# Fitting a helical minibinder to a bacterial globin

How does a small protein cover a surface where greasy and charged groups lie side by side? The site considered here, on a globin from Pseudomonadota, mixes aromatic and aliphatic side chains with arginines and histidines. Burying nonpolar surface is generally favorable, but any polar group stripped of water along the way needs a new partner.

The target sequence is: MKDIAQAIGRATVDAVVADFYTRVRAHPRLSIPFARVADWPRHEAHIAHFWWTSLGGERYLDVDYRVGPKHVEVGVTDALLDDWLALFATTLADHLPDELAAPWYERAARIGQSLLFLAAFAGHPHGGAPGGRA

The starting design, a 77-residue minibinder, is: NEEEEEDKEFLEKLKEKLFEQVQKVKKLYGRENYEAAKEELKRVIEGFKDLFKFFMPEEIFKELEKLLEEVEKELNQ

All structures and binding outcomes described here are computed predictions, and none comes from an experiment.

The binder meets the globin through its first two helices and the loop after them. Helix 1 lies against target F117 and F121 and offers acidic residues to target R66, while helix 2 runs past target S114, I111 and F50. Each round mutates the running best and is compared with it. Mutations always refer to the binder.

## Round 1: L18Y/L51N

L18Y/L51N ranks far lower than the starting design. Originally, binder L18 in helix 1 rests against target F117, and binder L51 in helix 2 against target I111. The variant cannot be placed reliably, so its contacts are unknown. Tyrosine may crowd the first position, and asparagine may put a polar amide in nonpolar surroundings, but the pair does not separate these effects. Neither mutation is kept.

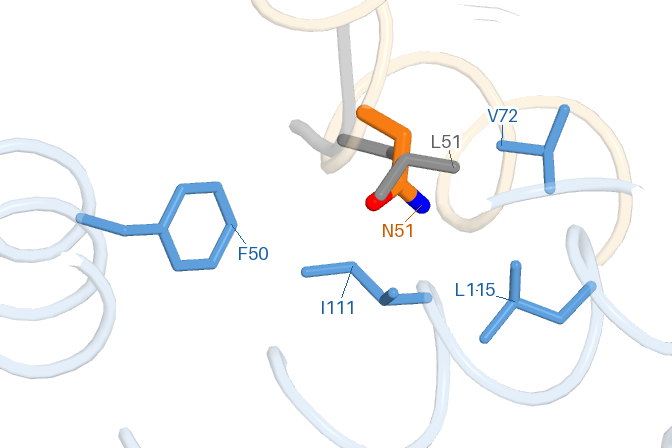
L51N, overlaid on the earlier design's pose near target F50, V72, I111 and L115, with the old side chain gray, the new one orange and target residues blue. Here and below, any dashes link polar atoms that lie close in one sampled model; some don't hold up in repeat predictions, and the text doesn't count them.

## Round 2: E3D

E3D leaves predicted affinity essentially unchanged. Binder E3, at the start of helix 1, forms a salt bridge with target R66. Aspartate keeps the charge but is one methylene shorter, and it only grazes that arginine. Elsewhere, binder K13 comes against target F121. The salt bridge seems to contribute little on balance, and the starting design remains the running best.

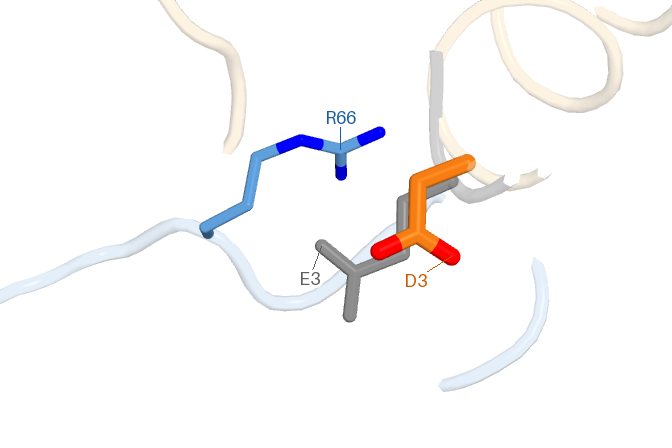
E3D beside target R66.

## Round 3: L18Y/F48L

With L18Y/F48L, predicted affinity decreases sharply. Binder F48 in helix 2 normally covers target S114, F117 and L118 and makes a backbone hydrogen bond with that serine. No dependable model of the mutant complex emerges. Leucine could underfill the space left by the ring, but L18Y is present again and could account for the loss by itself. The pair is discarded.

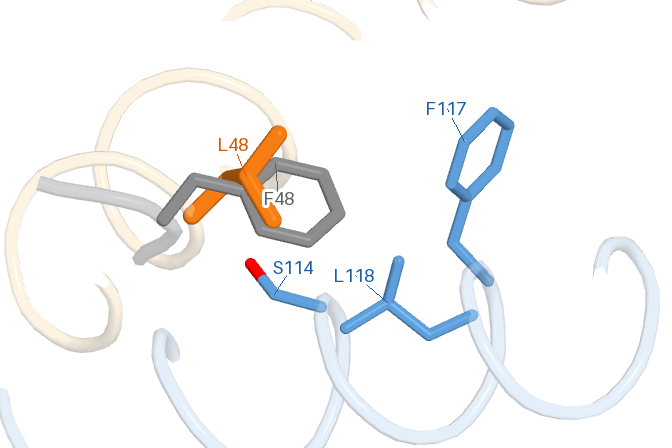
F48L with target S114, F117 and L118.

## Round 4: L18W

L18W alone underperforms badly in silico and is dropped. The binder leucine that touches target F117 becomes a broad, rigid indole, and the variant has no trustworthy bound arrangement. Since tryptophan is also hydrophobic, the likely problem is size or shape. That inference also fits both earlier variants carrying tyrosine here.

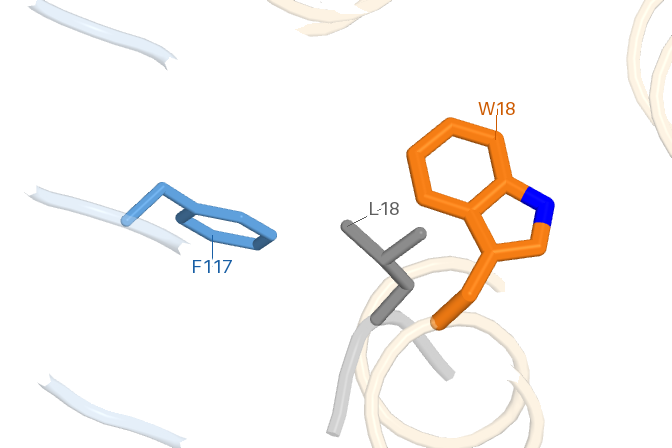
L18W next to target F117.

## Round 5: F55Y

F55Y is expected to enhance affinity, and it becomes the running best. Binder F55, at the end of helix 2, contacts target F50 and V67. Tyrosine stays against target F50 but leaves V67, while binder F52 gains contact with target P69. The added hydroxyl has no evident hydrogen-bond partner at this stage, so the benefit may come from a small resettling of the helix end.

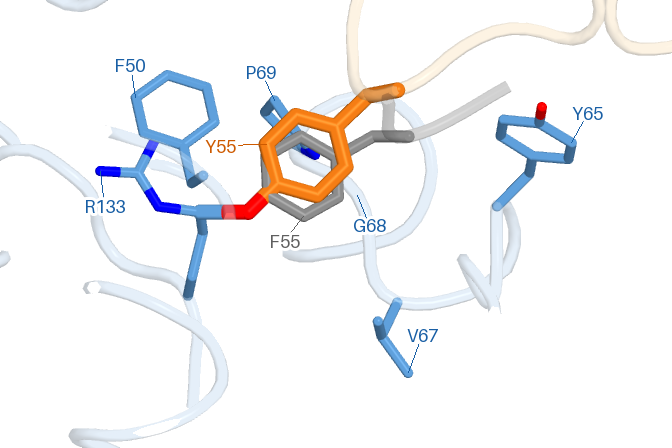
F55Y among target F50, Y65, V67, G68 and P69.

## Round 6: L51I/F54R

Added to the F55Y design, L51I/F54R ranks much lower and is not retained. In the running best, binder L51 touches target F50, I111 and L115, and binder F54 touches target F50 and V63. Isoleucine keeps only I111 and L115, and arginine lies against target T53 and R59 instead. Binder L14 also loses target F121.

Both mutated positions thus let go of target F50, and a positive charge arrives beside a target arginine. Either change could be costly.

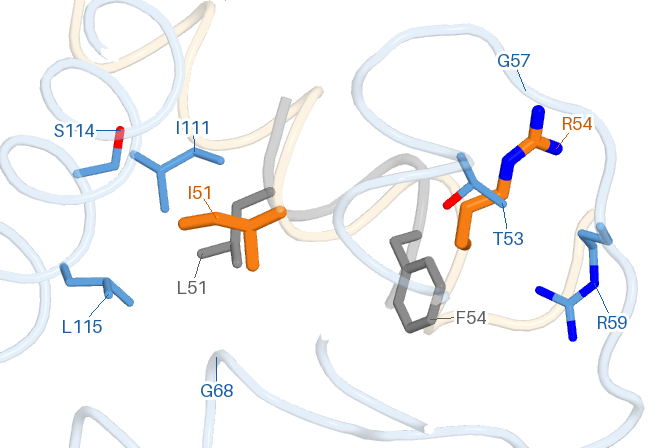
L51I/F54R with target T53, R59, I111, S114 and L115.

## Round 7: D50E/F54Y

Predicted affinity increases with D50E/F54Y, and both mutations join F55Y in the running best. Binder E50 does what the aspartate did, forming salt bridges with target R107 and R110 and touching I111. Binder Y54 retains target F50 and V63, adds H46 and H49, hydrogen-bonds to H49 and makes a backbone hydrogen bond with R59.

Binder Y55 now touches and hydrogen-bonds to target H46. Meanwhile, binder F10 and L14 lose target F121, and binder R43 approaches the like-charged target R110. Tyrosine plausibly suits this patch because its ring covers nonpolar surface while its hydroxyl can pair with histidine. The contacts point toward F54Y, although its effect is not isolated from D50E.

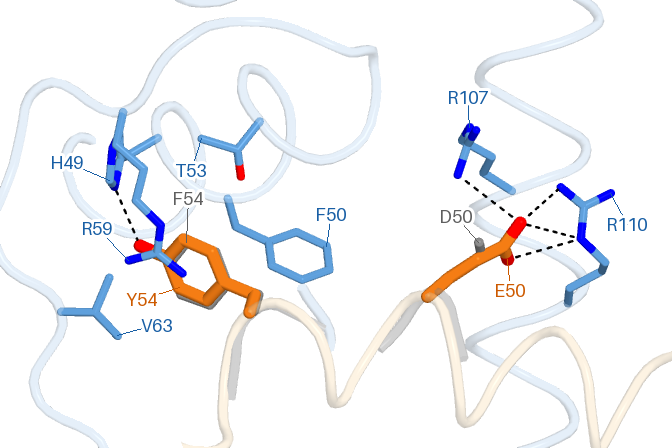
D50E/F54Y with target H49, F50, R59, V63, R107 and R110.

## Round 8: K17H

K17H is expected to reduce affinity, so lysine stays. Binder K17 in helix 1 lies against target F117 and F121, and histidine touches the same rings. The contacts do not explain the decrease. One possibility is that the long, flexible lysine fits along aromatic faces better than a short imidazole side chain does.

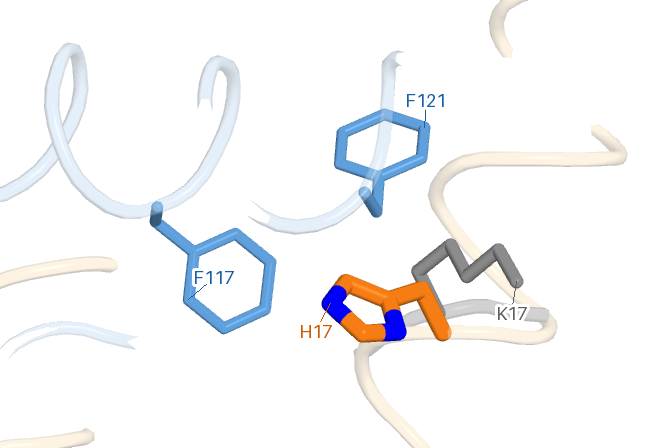
K17H beside target F117 and F121.

## Round 9: K27A

K27A ranks about level with the running best and is not adopted. Neither lysine nor alanine at this helix 1 position has a lasting contact with the globin, which probably explains the indifference. The salt bridge between binder R43 and target E106 disappears without apparent cost.

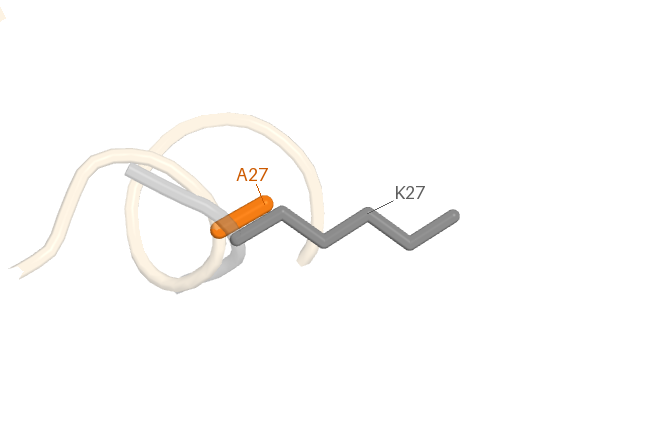
K27A, with no target residue near enough to be drawn.

## Round 10: F52Q

F52Q causes a large decrease in predicted affinity and is rejected. Binder F52 in helix 2 sits against target P69, whereas glutamine finds no stable partner. The hydrogen bonds linking binder Y54 to target R59 and binder Y55 to target H46 also vanish. New contacts, from binder F10 to target F121 and binder P57 to target R66, evidently do not compensate. Aromatic rings stack well on proline, and this one may also help position the neighboring tyrosines.

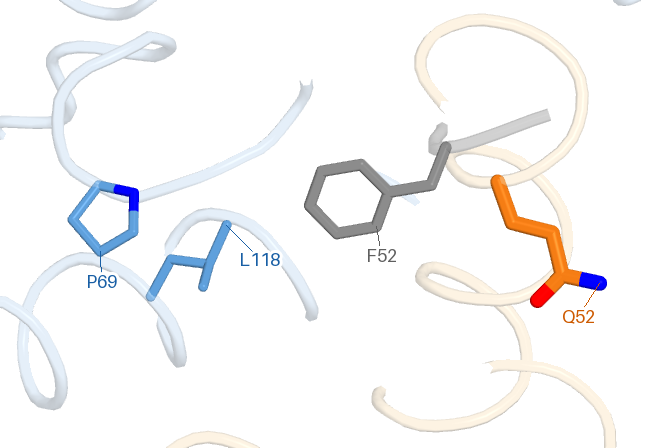
F52Q near target P69 and L118.

## Round 11: E3V/R43Q

E3V/R43Q makes no appreciable difference in silico, and the running best stands. Binder V3 touches target R66, as the glutamate did. In helix 2, binder Q43 stays against target R110, giving up the arginine's salt bridge to target E106 but also its like-charge approach to R110. Those effects may cancel.

Binder D7 gains packing against target K70, and binder Y55 loses target H46. The level outcome suggests that this histidine contact is dispensable.

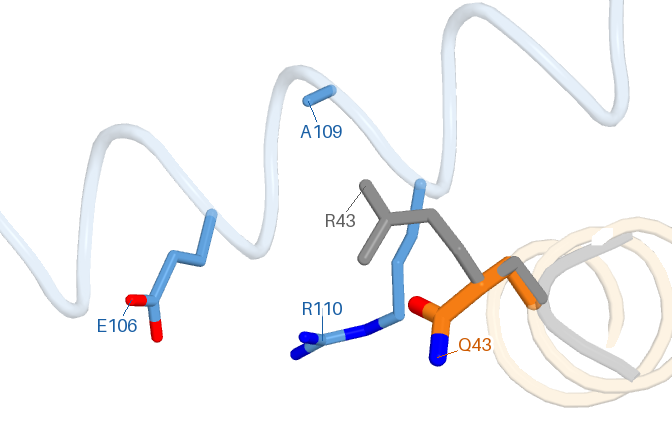
R43Q with target E106, A109 and R110.

## Round 12: P57L

P57L ranks far below the running best and is set aside. Binder P57, in the loop after helix 2, contacts target Y65. The leucine variant yields no credible placement, so there are no new contacts to compare. Proline restricts backbone rotation, and the loop may depend on that restriction to hold its shape.

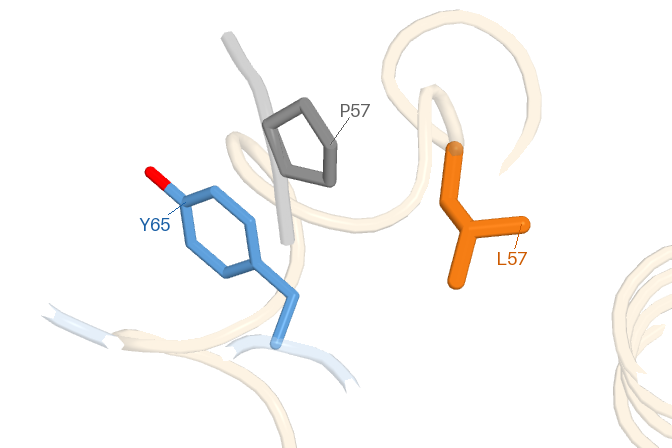
P57L, superimposed on the earlier design's pose, beside target Y65.

## Round 13: E3D/Y54T

E3D/Y54T underperforms in silico and is not carried forward. Binder D3 stays against target R66 and adds a backbone hydrogen bond with it. Binder T54 touches target F50 and Y65 and hydrogen-bonds to T53, but lacks the tyrosine's reach to H46, H49, R59 and V63. Binder Y55 trades target H46 and G68 for V67. Because E3D was neutral in round 2, albeit in an earlier background, losing the large aromatic side chain is the likelier cause.

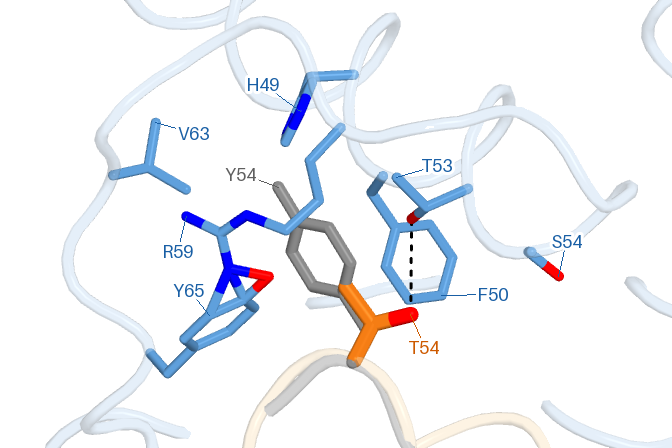
Y54T among target H49, F50, T53, R59, V63 and Y65.

## Round 14: M56I

Predicted affinity decreases with M56I, so methionine remains. Binder M56 in the loop only brushes target Y65, while isoleucine settles against target R66 and V67. Binder D7 gains target V67, and binder K13 and L14 gain target F121, but binder Y55 parts from target H46 and G68. The branched side chain may shift how the end of helix 2 sits. Added contacts need not mean a better fit.

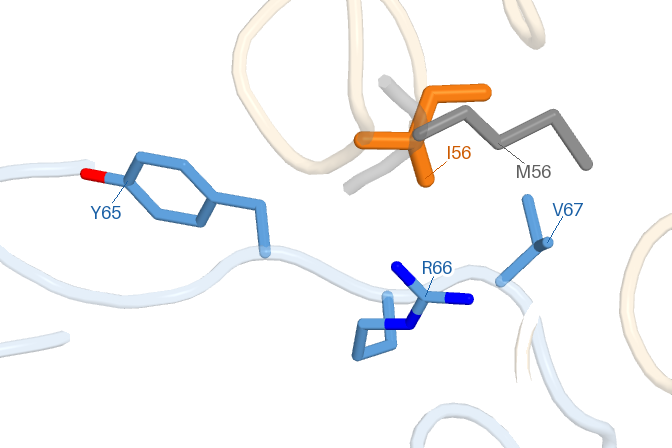
M56I with target Y65, R66 and V67.

## Round 15: D7H/F48Y

D7H/F48Y is expected to reduce affinity greatly, and neither mutation is kept. Binder D7 in helix 1 forms a salt bridge with target K70, which histidine exchanges for contact with target P69. Binder Y48 still covers target S114, F117 and L118, and hydrogen-bonds to the backbone of S114 and L118. However, binder K17 loses target F117, and binder Y55 loses target H46. Accommodating the hydroxyl may disturb a snug fit, or the missing salt bridge may matter more.

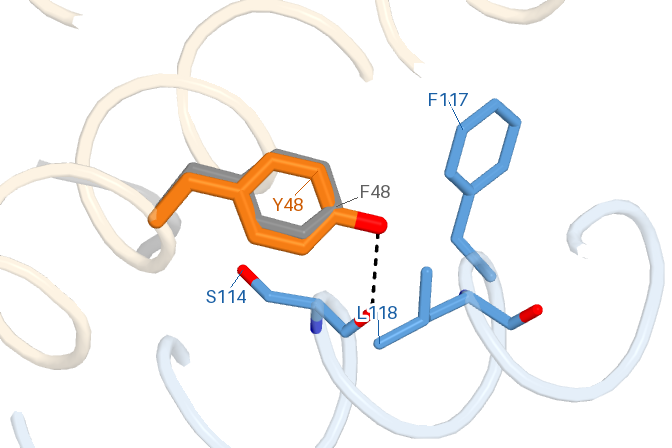
F48Y against target S114, F117 and L118.

## Round 16: F10L/L51V

F10L/L51V performs on a par with the running best in silico and does not replace it. Binder position 10 in helix 1 moves from target K70 and L118 to F121, which binder L14 also picks up. Binder V51 keeps target F50 but not the leucine's contacts with P69 and I111, and binder Y55 again loses target H46. Smaller hydrophobic residues appear tolerable here as a pair, though opposing effects could be hidden.

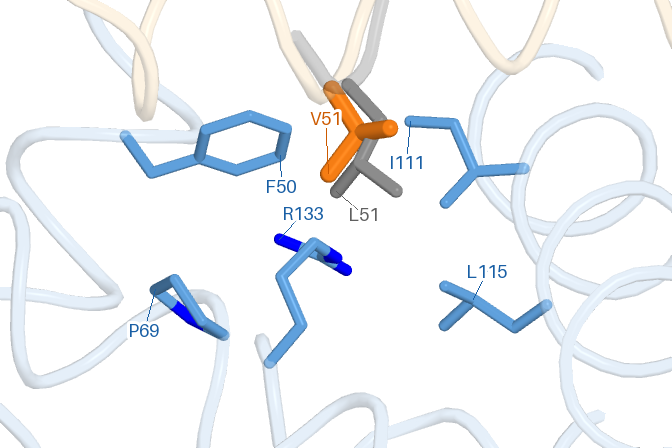
L51V with target F50, P69, I111 and L115.

## Round 17: L18W

L18W, now made in the D50E/F54Y/F55Y background, again ranks far lower and is discarded. This time the complex can be modelled, and binder W18 touches target F117 as leucine does. Its neighbor K17 loses that ring, while binder V44 gains packing against target S114 and binder R43 no longer has its charge close to target R110. The indole may crowd the side chains around target F117, consistent with every other enlargement tried at position 18.

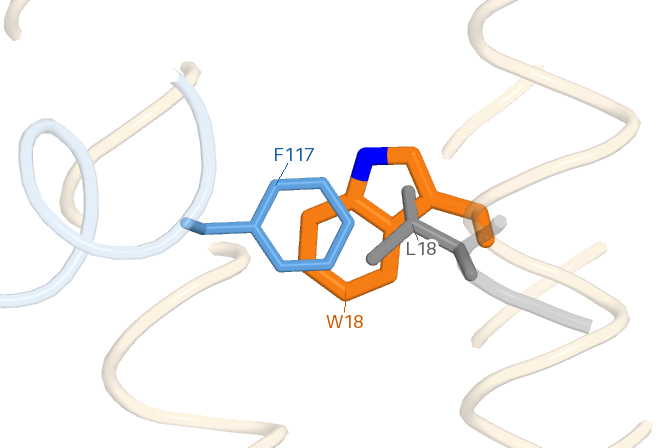
L18W alongside target F117.

## What this globin wants from a binder

The best design overall carries D50E/F54Y/F55Y. It ranks far higher than the start, and its interface is predicted with confidence.

Its sequence is: NEEEEEDKEFLEKLKEKLFEQVQKVKKLYGRENYEAAKEELKRVIEGFKELFKYYMPEEIFKELEKLLEEVEKELNQ

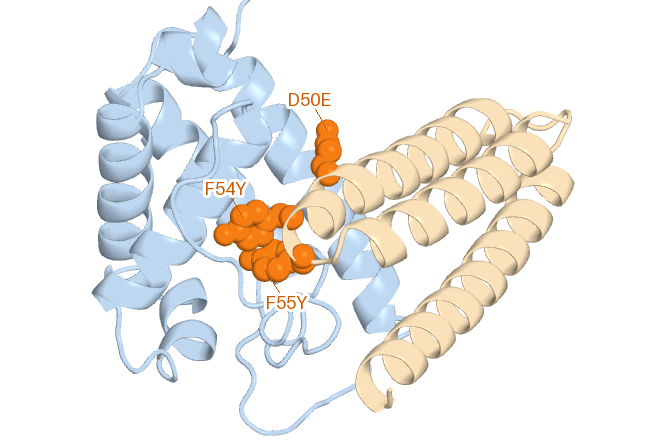
The whole final complex, with the target pale blue, the binder pale orange and the side chains changed by D50E/F54Y/F55Y as orange spheres.

The predictions favor an aromatic end to helix 2. Tyrosines at binder positions 54 and 55 cover target F50 and offer hydrogen bonds to the nearby histidines, although the bond to target H46 seems optional. Phenylalanine is favored at binder position 52, against target P69, and the adjoining binder loop does best with M56 and P57 intact. An acidic residue at binder position 50 complements target R107 and R110.

Around target F117 and L118, the predictions favor keeping binder K17 and the compact L18. Binder F48 is also worth keeping, though it was only ever changed alongside another residue. Binder positions 10 and 51 accept smaller hydrophobic side chains together, and positions 3, 27 and 43 tolerate the substitutions tried.

The computed outcomes argue against large rings at binder position 18, histidine at 17, glutamine at 52, isoleucine at 56 and leucine at 57. With less certainty, because the evidence comes from paired mutations, they also argue against giving up the aromatic ring at 54.